User: What surface of the target does this minibinder cover, and what should I know before changing it?

The target, a DUF4440 domain-containing protein from Bacteroidota: MIKKFTLALLFLILFTKHSDAQTRNNLKDINATWQKFYQAFETLDYTLMAQIHSKALIRISNGQNILDYNTYISNYKKRFKDAKKNNSTNNISLRFFERINNDSIASERGIYKLIVHEDKSNEKAYYGQFHVILKKEVGQWKITLDYDSSEFNTIGANDYAKAHGIEALDVFVKN

The starting binder: MSEEEKEEAKRLFRKRLEELVKGLSDDPEENERIIEQFMELASLYIETGSKEALRFFYRILKIYFRKQQ

Modelled complex:
Amino acid sequence: MIKKFTLALLFLILFTKHSDAQTRNNLKDINATWQKFYQAFETLDYTLMAQIHSKALIRISNGQNILDYNTYISNYKKRFKDAKKNNSTNNISLRFFERINNDSIASERGIYKLIVHEDKSNEKAYYGQFHVILKKEVGQWKITLDYDSSEFNTIGANDYAKAHGIEALDVFVKN
Amino acid sequence: MSEEEKEEAKRLFRKRLEELVKGLSDDPEENERIIEQFMELASLYIETGSKEALRFFYRILKIYFRKQQ
Repeated sequence: MIKKFTLALLFLILFTKHSDAQTRNNLKDINATWQKFYQAFETLDYTLMAQIHSKALIRISNGQNILDYNTYISNYKKRFKDAKKNNSTNNISLRFFERINNDSIASERGIYKLIVHEDKSNEKAYYGQFHVILKKEVGQWKITLDYDSSEFNTIGANDYAKAHGIEALDVFVKN
Repeated sequence: MSEEEKEEAKRLFRKRLEELVKGLSDDPEENERIIEQFMELASLYIETGSKEALRFFYRILKIYFRKQQ
């Protein structure tokens, strides 16, 4: 009786840790998509943006403007080309309030911070909330729905500071 | 939530989604594909008990479908 009860308890513990491990592994894989997103801004490389977005993308910019994949990627191509011409630097980072996944789909919500002209006299920081849906396509997590808004410029540094960083995986594993 | 409550929530969300898709296009197969894609995410939110995410997702869908008209 005691041995069977102990074995059942151990199985329950192992099953729980396996589920947590799966969620953590998915977060690590999604972080690889976000690292490409960061790299796209840092190196002004629109082809990295094209790689991490699904061809079926629904983009909702500033809570209103709906764009498809081709238009959104073309906009980044022009934006990054202009930034290269102006010697403008771009650094983006995300922090998260919610990261939910299973093995095929994910939903992530948080605050972005974009720094333009970092360490120069005209340095500017921009903040906004984001809600992103990712879907696993051929083993890669790609963005298939992407919403952002500055909420009429009410999102700022304090909101970003409250959210969890990209490496804080354990906060989101309990689901 | 019990499994029965989760399944009922999925059925109710699907009905709301079908109302949003009404009149979007004359292609019922395309409309069904759209519904199934959005139901996959809605199911994730329901299974994880993520009520706030589900409400926000529905608001996003209303924005999206209004702009498609």

Reply: It covers a face made mostly of beta strands. There the target displays nonpolar side chains, including I58, I60, I66, I100, I105, I133 and L145, among more polar ones such as S107, R109, H131 and Y147. The binder lays its second and third helices across this face. All structures and binding outcomes here are computed, and none has been measured.

User: What does L44W do to the starting binder?

Reply: Predicted binding is improved. In helix 2, the binder's L44 lies against target I100, N101, N102 and I105. Tryptophan gives up N102 but extends to A106 and S107, so its broad ring probably covers this patch more fully. The binder also shifts: its F56 reaches target R109 and its I63 reaches target I60, while its E40 leaves target I105 and K135 and its T48 leaves target I100. This mutant becomes the running best.

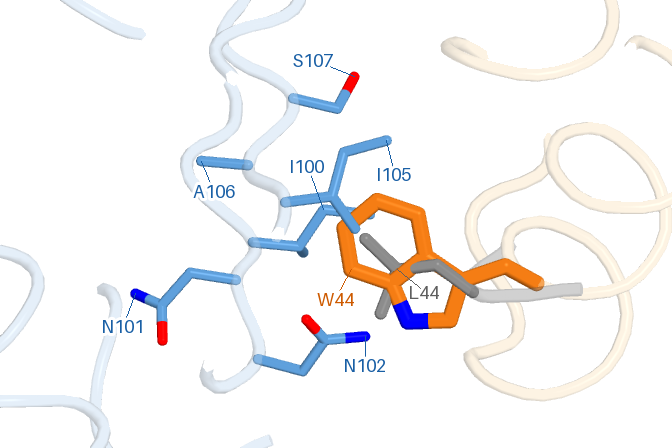
L44W beside target I100, N101, N102, I105, A106 and S107, with the old side chain gray, the new one orange and target residues blue. Here and below, any dashes link polar atoms that lie close in one sampled model; the text goes by what most predictions agree on, which may be fewer bonds.

User: How about E52D+F57Y?

Reply: The pair underperforms the running best by a wide margin in silico. Both changes are in helix 3. The binder's E52 rests against target R109; the shorter aspartate forms a salt bridge with it but also sits near the like charge of target E98. Binder F57 touches target I133, whereas tyrosine finds no lasting partner, and the pose moves. Charge repulsion or a poorly accommodated hydroxyl could be responsible, and this mutant cannot separate them.

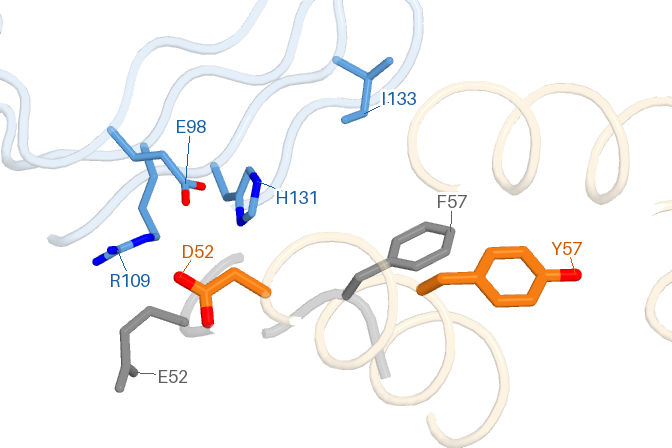
E52D+F57Y with target E98, R109, H131 and I133.

User: And Y45H+R59H?

Reply: Predicted binding is essentially unchanged. The binder's Y45 contacts target I100 and hydrogen-bonds to S107 and H131, while histidine leans on I133 instead. Binder R59 has a hydrogen bond to target Y147 and a salt bridge to E151, but H59 only grazes Y147. New contacts from binder F38 to target I58 and binder F56 to target H131 may offset those losses. The running best still carries only L44W.

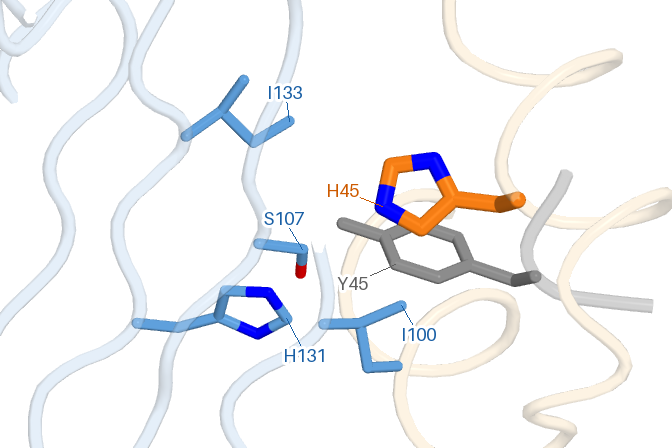
Y45H near target I100, S107, H131 and I133.

User: What happens with F57N?

Reply: Predicted binding is sharply reduced. Asparagine loses the contact that binder F57 makes with target I133, and the binder's I60 slips from target H131 toward the target's own I60. A small polar amide is probably a poor substitute for a nonpolar ring beside an isoleucine.

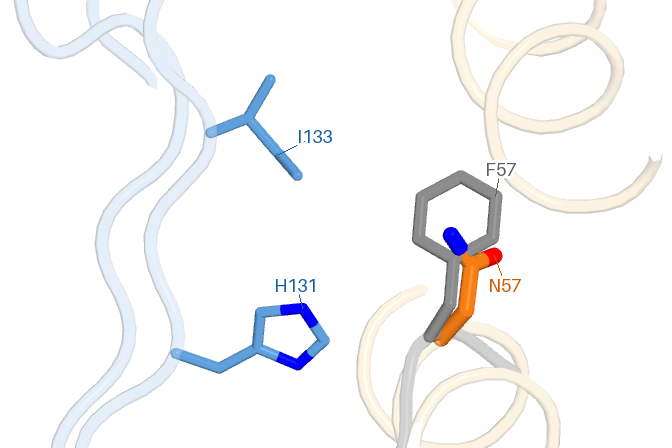
F57N with target H131 and I133.

User: What about F56L?

Reply: In silico, it badly underperforms the running best. The binder's F56 lies against target R109 and Q129, and with leucine the model cannot place the binder reliably, so there are no new contacts to read. Aromatic faces pair well with arginine and amide groups, which suggests that being nonpolar is not enough here.

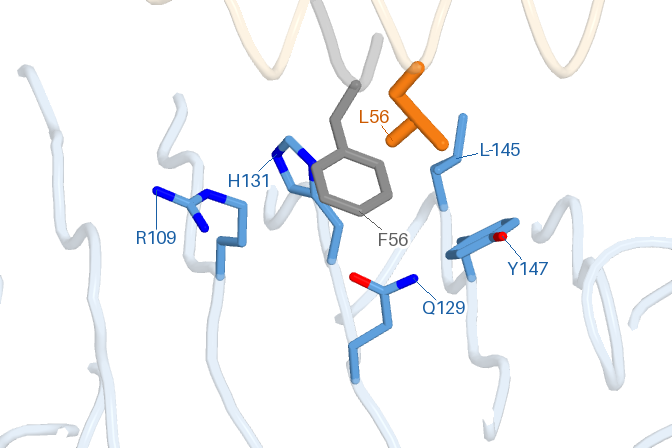
F56L with target R109, Q129, H131, L145 and Y147.

User: How does I63E fare?

Reply: Predicted binding is greatly reduced. The binder's I63, in helix 3, sits against target I60 and G63, whereas glutamate merely brushes G63. The likely cost is bringing a charge to a largely nonpolar spot with no partner to balance it.

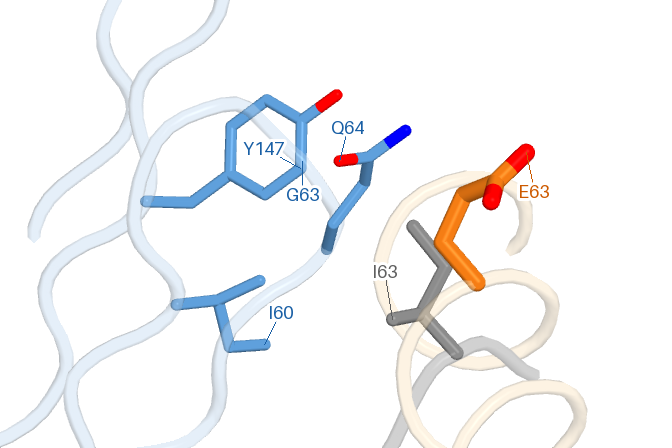
I63E with target I60, G63, Q64 and Y147.

User: What comes of I60L+Q68W in the binder?

Reply: This mutant falls far behind the running best in silico. Binder I60 nestles against target H131, L145 and Y147. Leucine keeps L145 but trades the rings for target I60. Near the binder's end, Q68 skims target I66, and tryptophan makes no stable contact. The pose shifts, and binder F56 loses target Q129. Leucine's different branching may spoil the fit, though the tryptophan could also contribute.

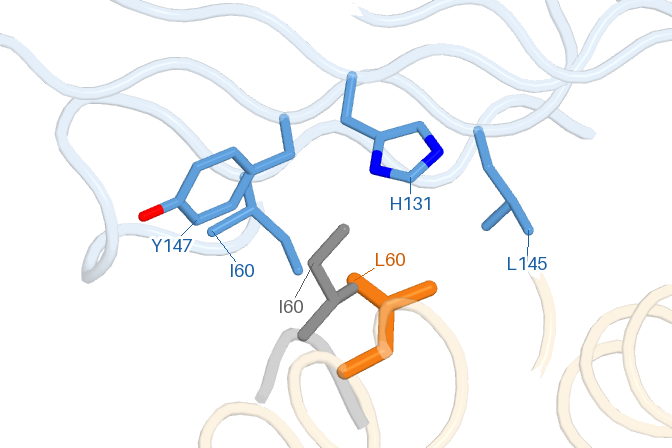
Binder I60L with target I60, H131, L145 and Y147.

User: And F56W?

Reply: It outperforms the running best in silico. Tryptophan preserves the phenylalanine's contacts with target R109 and Q129 and adds Y147. Together with the leucine result, this suggests that the site favors a broad aromatic surface. The running best is now L44W+F56W.

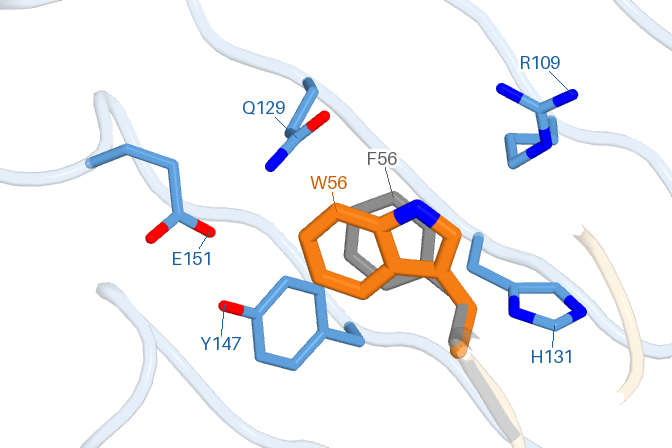
F56W with target R109, Q129, H131, Y147 and E151.

User: What does W56R+Y64F do?

Reply: Predicted binding is heavily reduced. Arginine at binder position 56 hydrogen-bonds to target Q129, but loses Y147 and puts a positive charge against R109. In the same helix, F64 keeps the tyrosine's contacts with target I58 and I66, while binder I63 loses target I60. The arginine looks the likelier cause, although the pair does not isolate it.

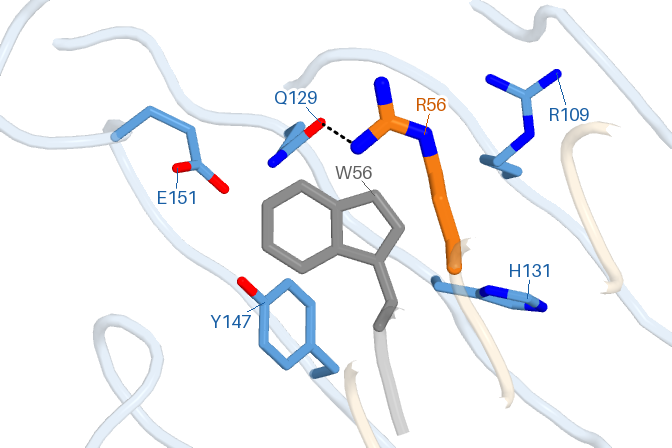
W56R with target R109, Q129, H131, Y147 and E151.

User: What about Q68R?

Reply: It leaves predicted binding about the same. The binder's Q68 only grazes target I66, and arginine makes no consistent contact, so there seems to be little to gain or lose. The change is not carried forward from this mutant.

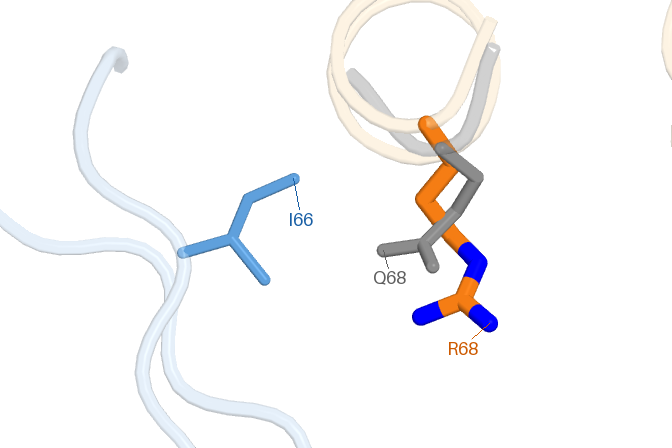
Q68R near target I66.

User: And A42G+Q68R?

Reply: Together they improve predicted binding. Binder position 42, in helix 2, has no regular target contact as either alanine or glycine, and R68 skims target I66 as the glutamine does. The pose shifts, however. Binder Y45 moves from target I100 to I133, binder T48 regains I100, and binder E52 forms a salt bridge with target R109. Meanwhile binder W56 loses target Y147 and binder I63 loses target I60.

Since Q68R alone makes little difference, the glycine may let the helices settle differently, by itself or with the arginine. Direct contacts at the changed positions do not explain the gain. Both changes join the running best.

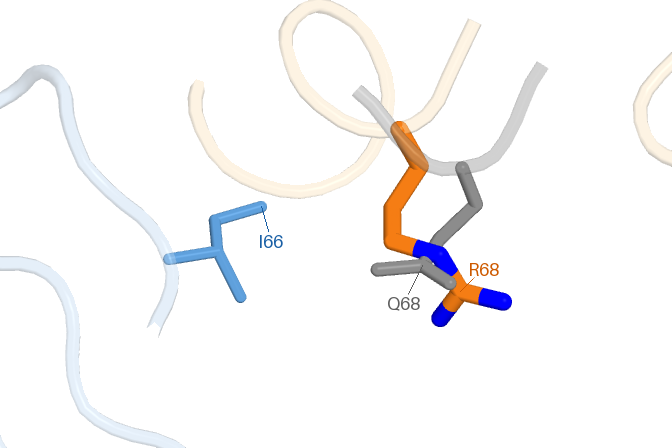
Q68R, from the A42G+Q68R mutant, near target I66.

User: How does W56E do?

Reply: Predicted binding is reduced steeply. The binder's W56 rests on target R109 and Q129, and the glutamate mutant yields no trustworthy pose. An acid might seem a natural partner for R109, but apparently an opposite charge cannot replace the ring's broad surface.

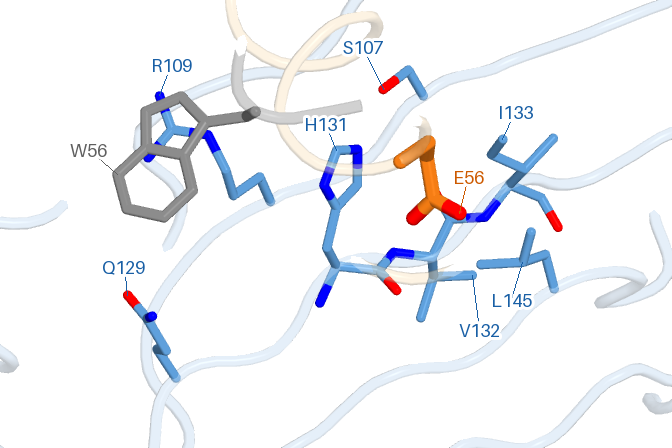
W56E laid onto the earlier design's pose, with target residues including R109, Q129, H131 and I133.

User: What about F57V+K67T?

Reply: The model has this pair underperforming the running best severely. Binder F57 contacts target I133, and binder K67, late in helix 3, lies along target Q64 and I66. After the changes, the binder's placement is too uncertain to interpret. Both new side chains are shorter and beta-branched, which could cost reach and helix stability, but neither can be singled out.

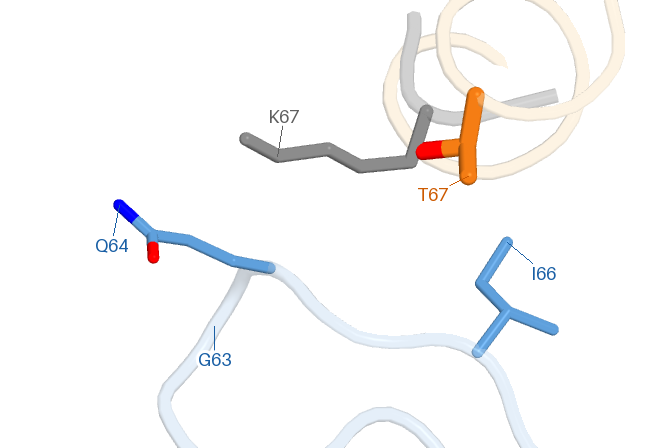
K67T with target G63, Q64 and I66.

User: And W56R by itself?

Reply: Again, predicted binding is greatly reduced. The tryptophan's contacts with target R109 and Q129 give way to no dependable pose. Losing the ring and bringing a like charge toward R109 are both plausible causes. The result also suggests that arginine could account for the drop with W56R+Y64F, though that mutant has a different background.

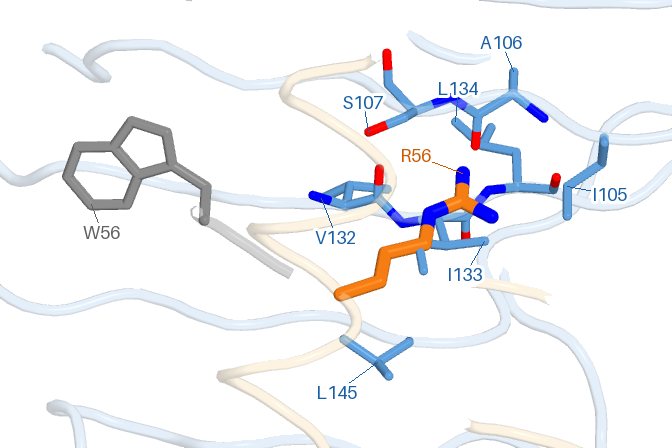
W56R laid onto the earlier design's pose, with target residues including I105, S107, I133 and L145.

User: What does Y45M do?

Reply: It underperforms the running best in silico. The binder's Y45 hydrogen-bonds to target S107 and H131 and presses against I133. Methionine loses those bonds and only brushes S107 and I133. Binder L41 and F57 also lose target I133, and the salt bridge from binder E52 to target R109 disappears. New contacts from binder S50 and W56 seem not to compensate. Since histidine is tolerated in Y45H+R59H without those hydrogen bonds, a ring here may matter as much as the hydroxyl.

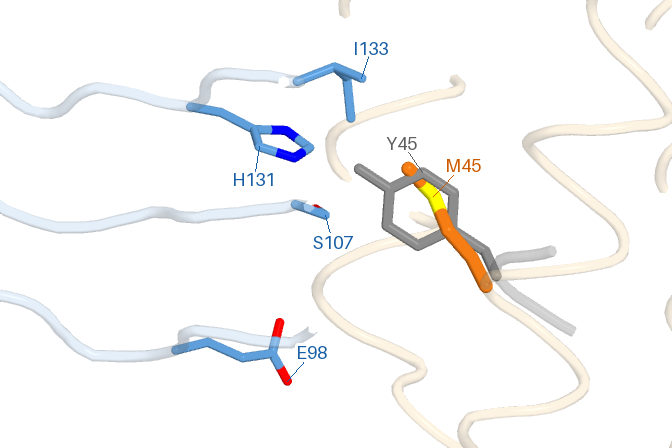
Y45M with target E98, S107, H131 and I133.

User: And R59N+R68Q?

Reply: Predicted binding is reduced by a large margin. The binder's R59 hydrogen-bonds to target Y147 and pairs with E151, while the shorter, neutral asparagine holds neither. Binder position 68 grazes target I66 either way. Several contacts that arrive with A42G+Q68R also vanish, including binder E52's salt bridge to target R109. Losing R59 is a plausible cause, but Y45H+R59H gives up the same bonds without a net penalty, and reverting position 68 may matter alongside G42.

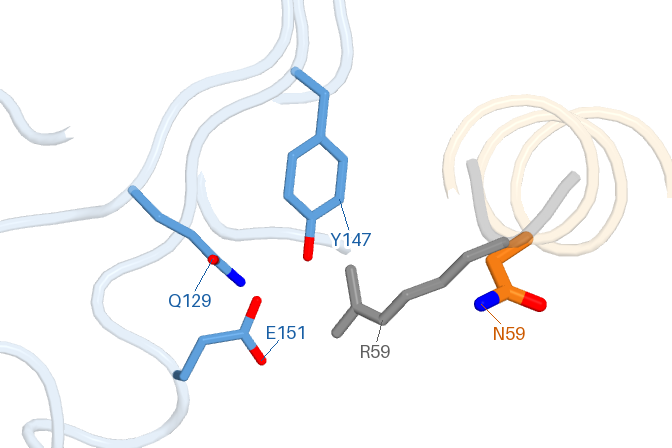
R59N with target Q129, Y147 and E151.

User: Which design comes out best overall?

Reply: The one carrying A42G+L44W+F56W+Q68R. It far outperforms the starting binder in silico, and its interface is predicted with confidence.

Its sequence: MSEEEKEEAKRLFRKRLEELVKGLSDDPEENERIIEQFMELGSWYIETGSKEALRWFYRILKIYFRKRQ

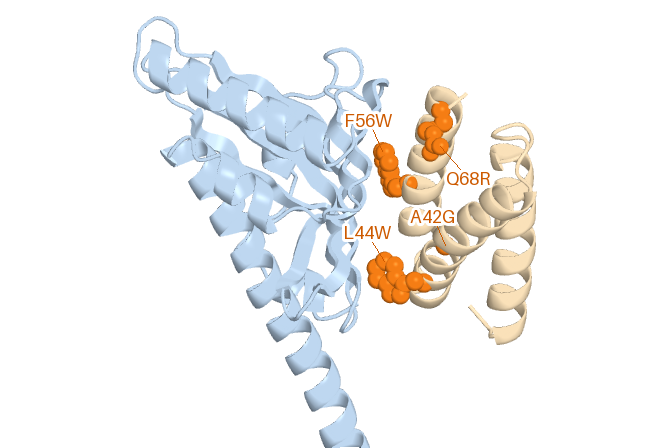
The final complex, with the target pale blue, the binder pale orange and side chains that differ from the start as orange spheres.

User: So what does this target want from a binder?

Reply: The predictions favor large aromatic side chains spread across its strands. Tryptophan suits binder position 44, over target I100 and I105 through S107, and position 56, against target R109 and Q129. Binder Y45 combines a ring with hydrogen bonds to target S107 and H131, and binder F57 covers target I133.

Around these, the best design has nonpolar contacts from binder L41 to target I105 and I133, binder I60 to target H131, L145 and Y147, binder I63 to target Y147, and binder Y64 to target I58, I60 and I66. Binder E52 and R59 form salt bridges with target R109 and E151. Of these supporting positions, only 63 is changed alone, so the others' needs are less certain. G42 and R68 are favored as a pair, probably acting indirectly.

In the binder, the predictions argue against leucine or either charge at 56, a small polar residue at 57, an acid at 63 and methionine at 45.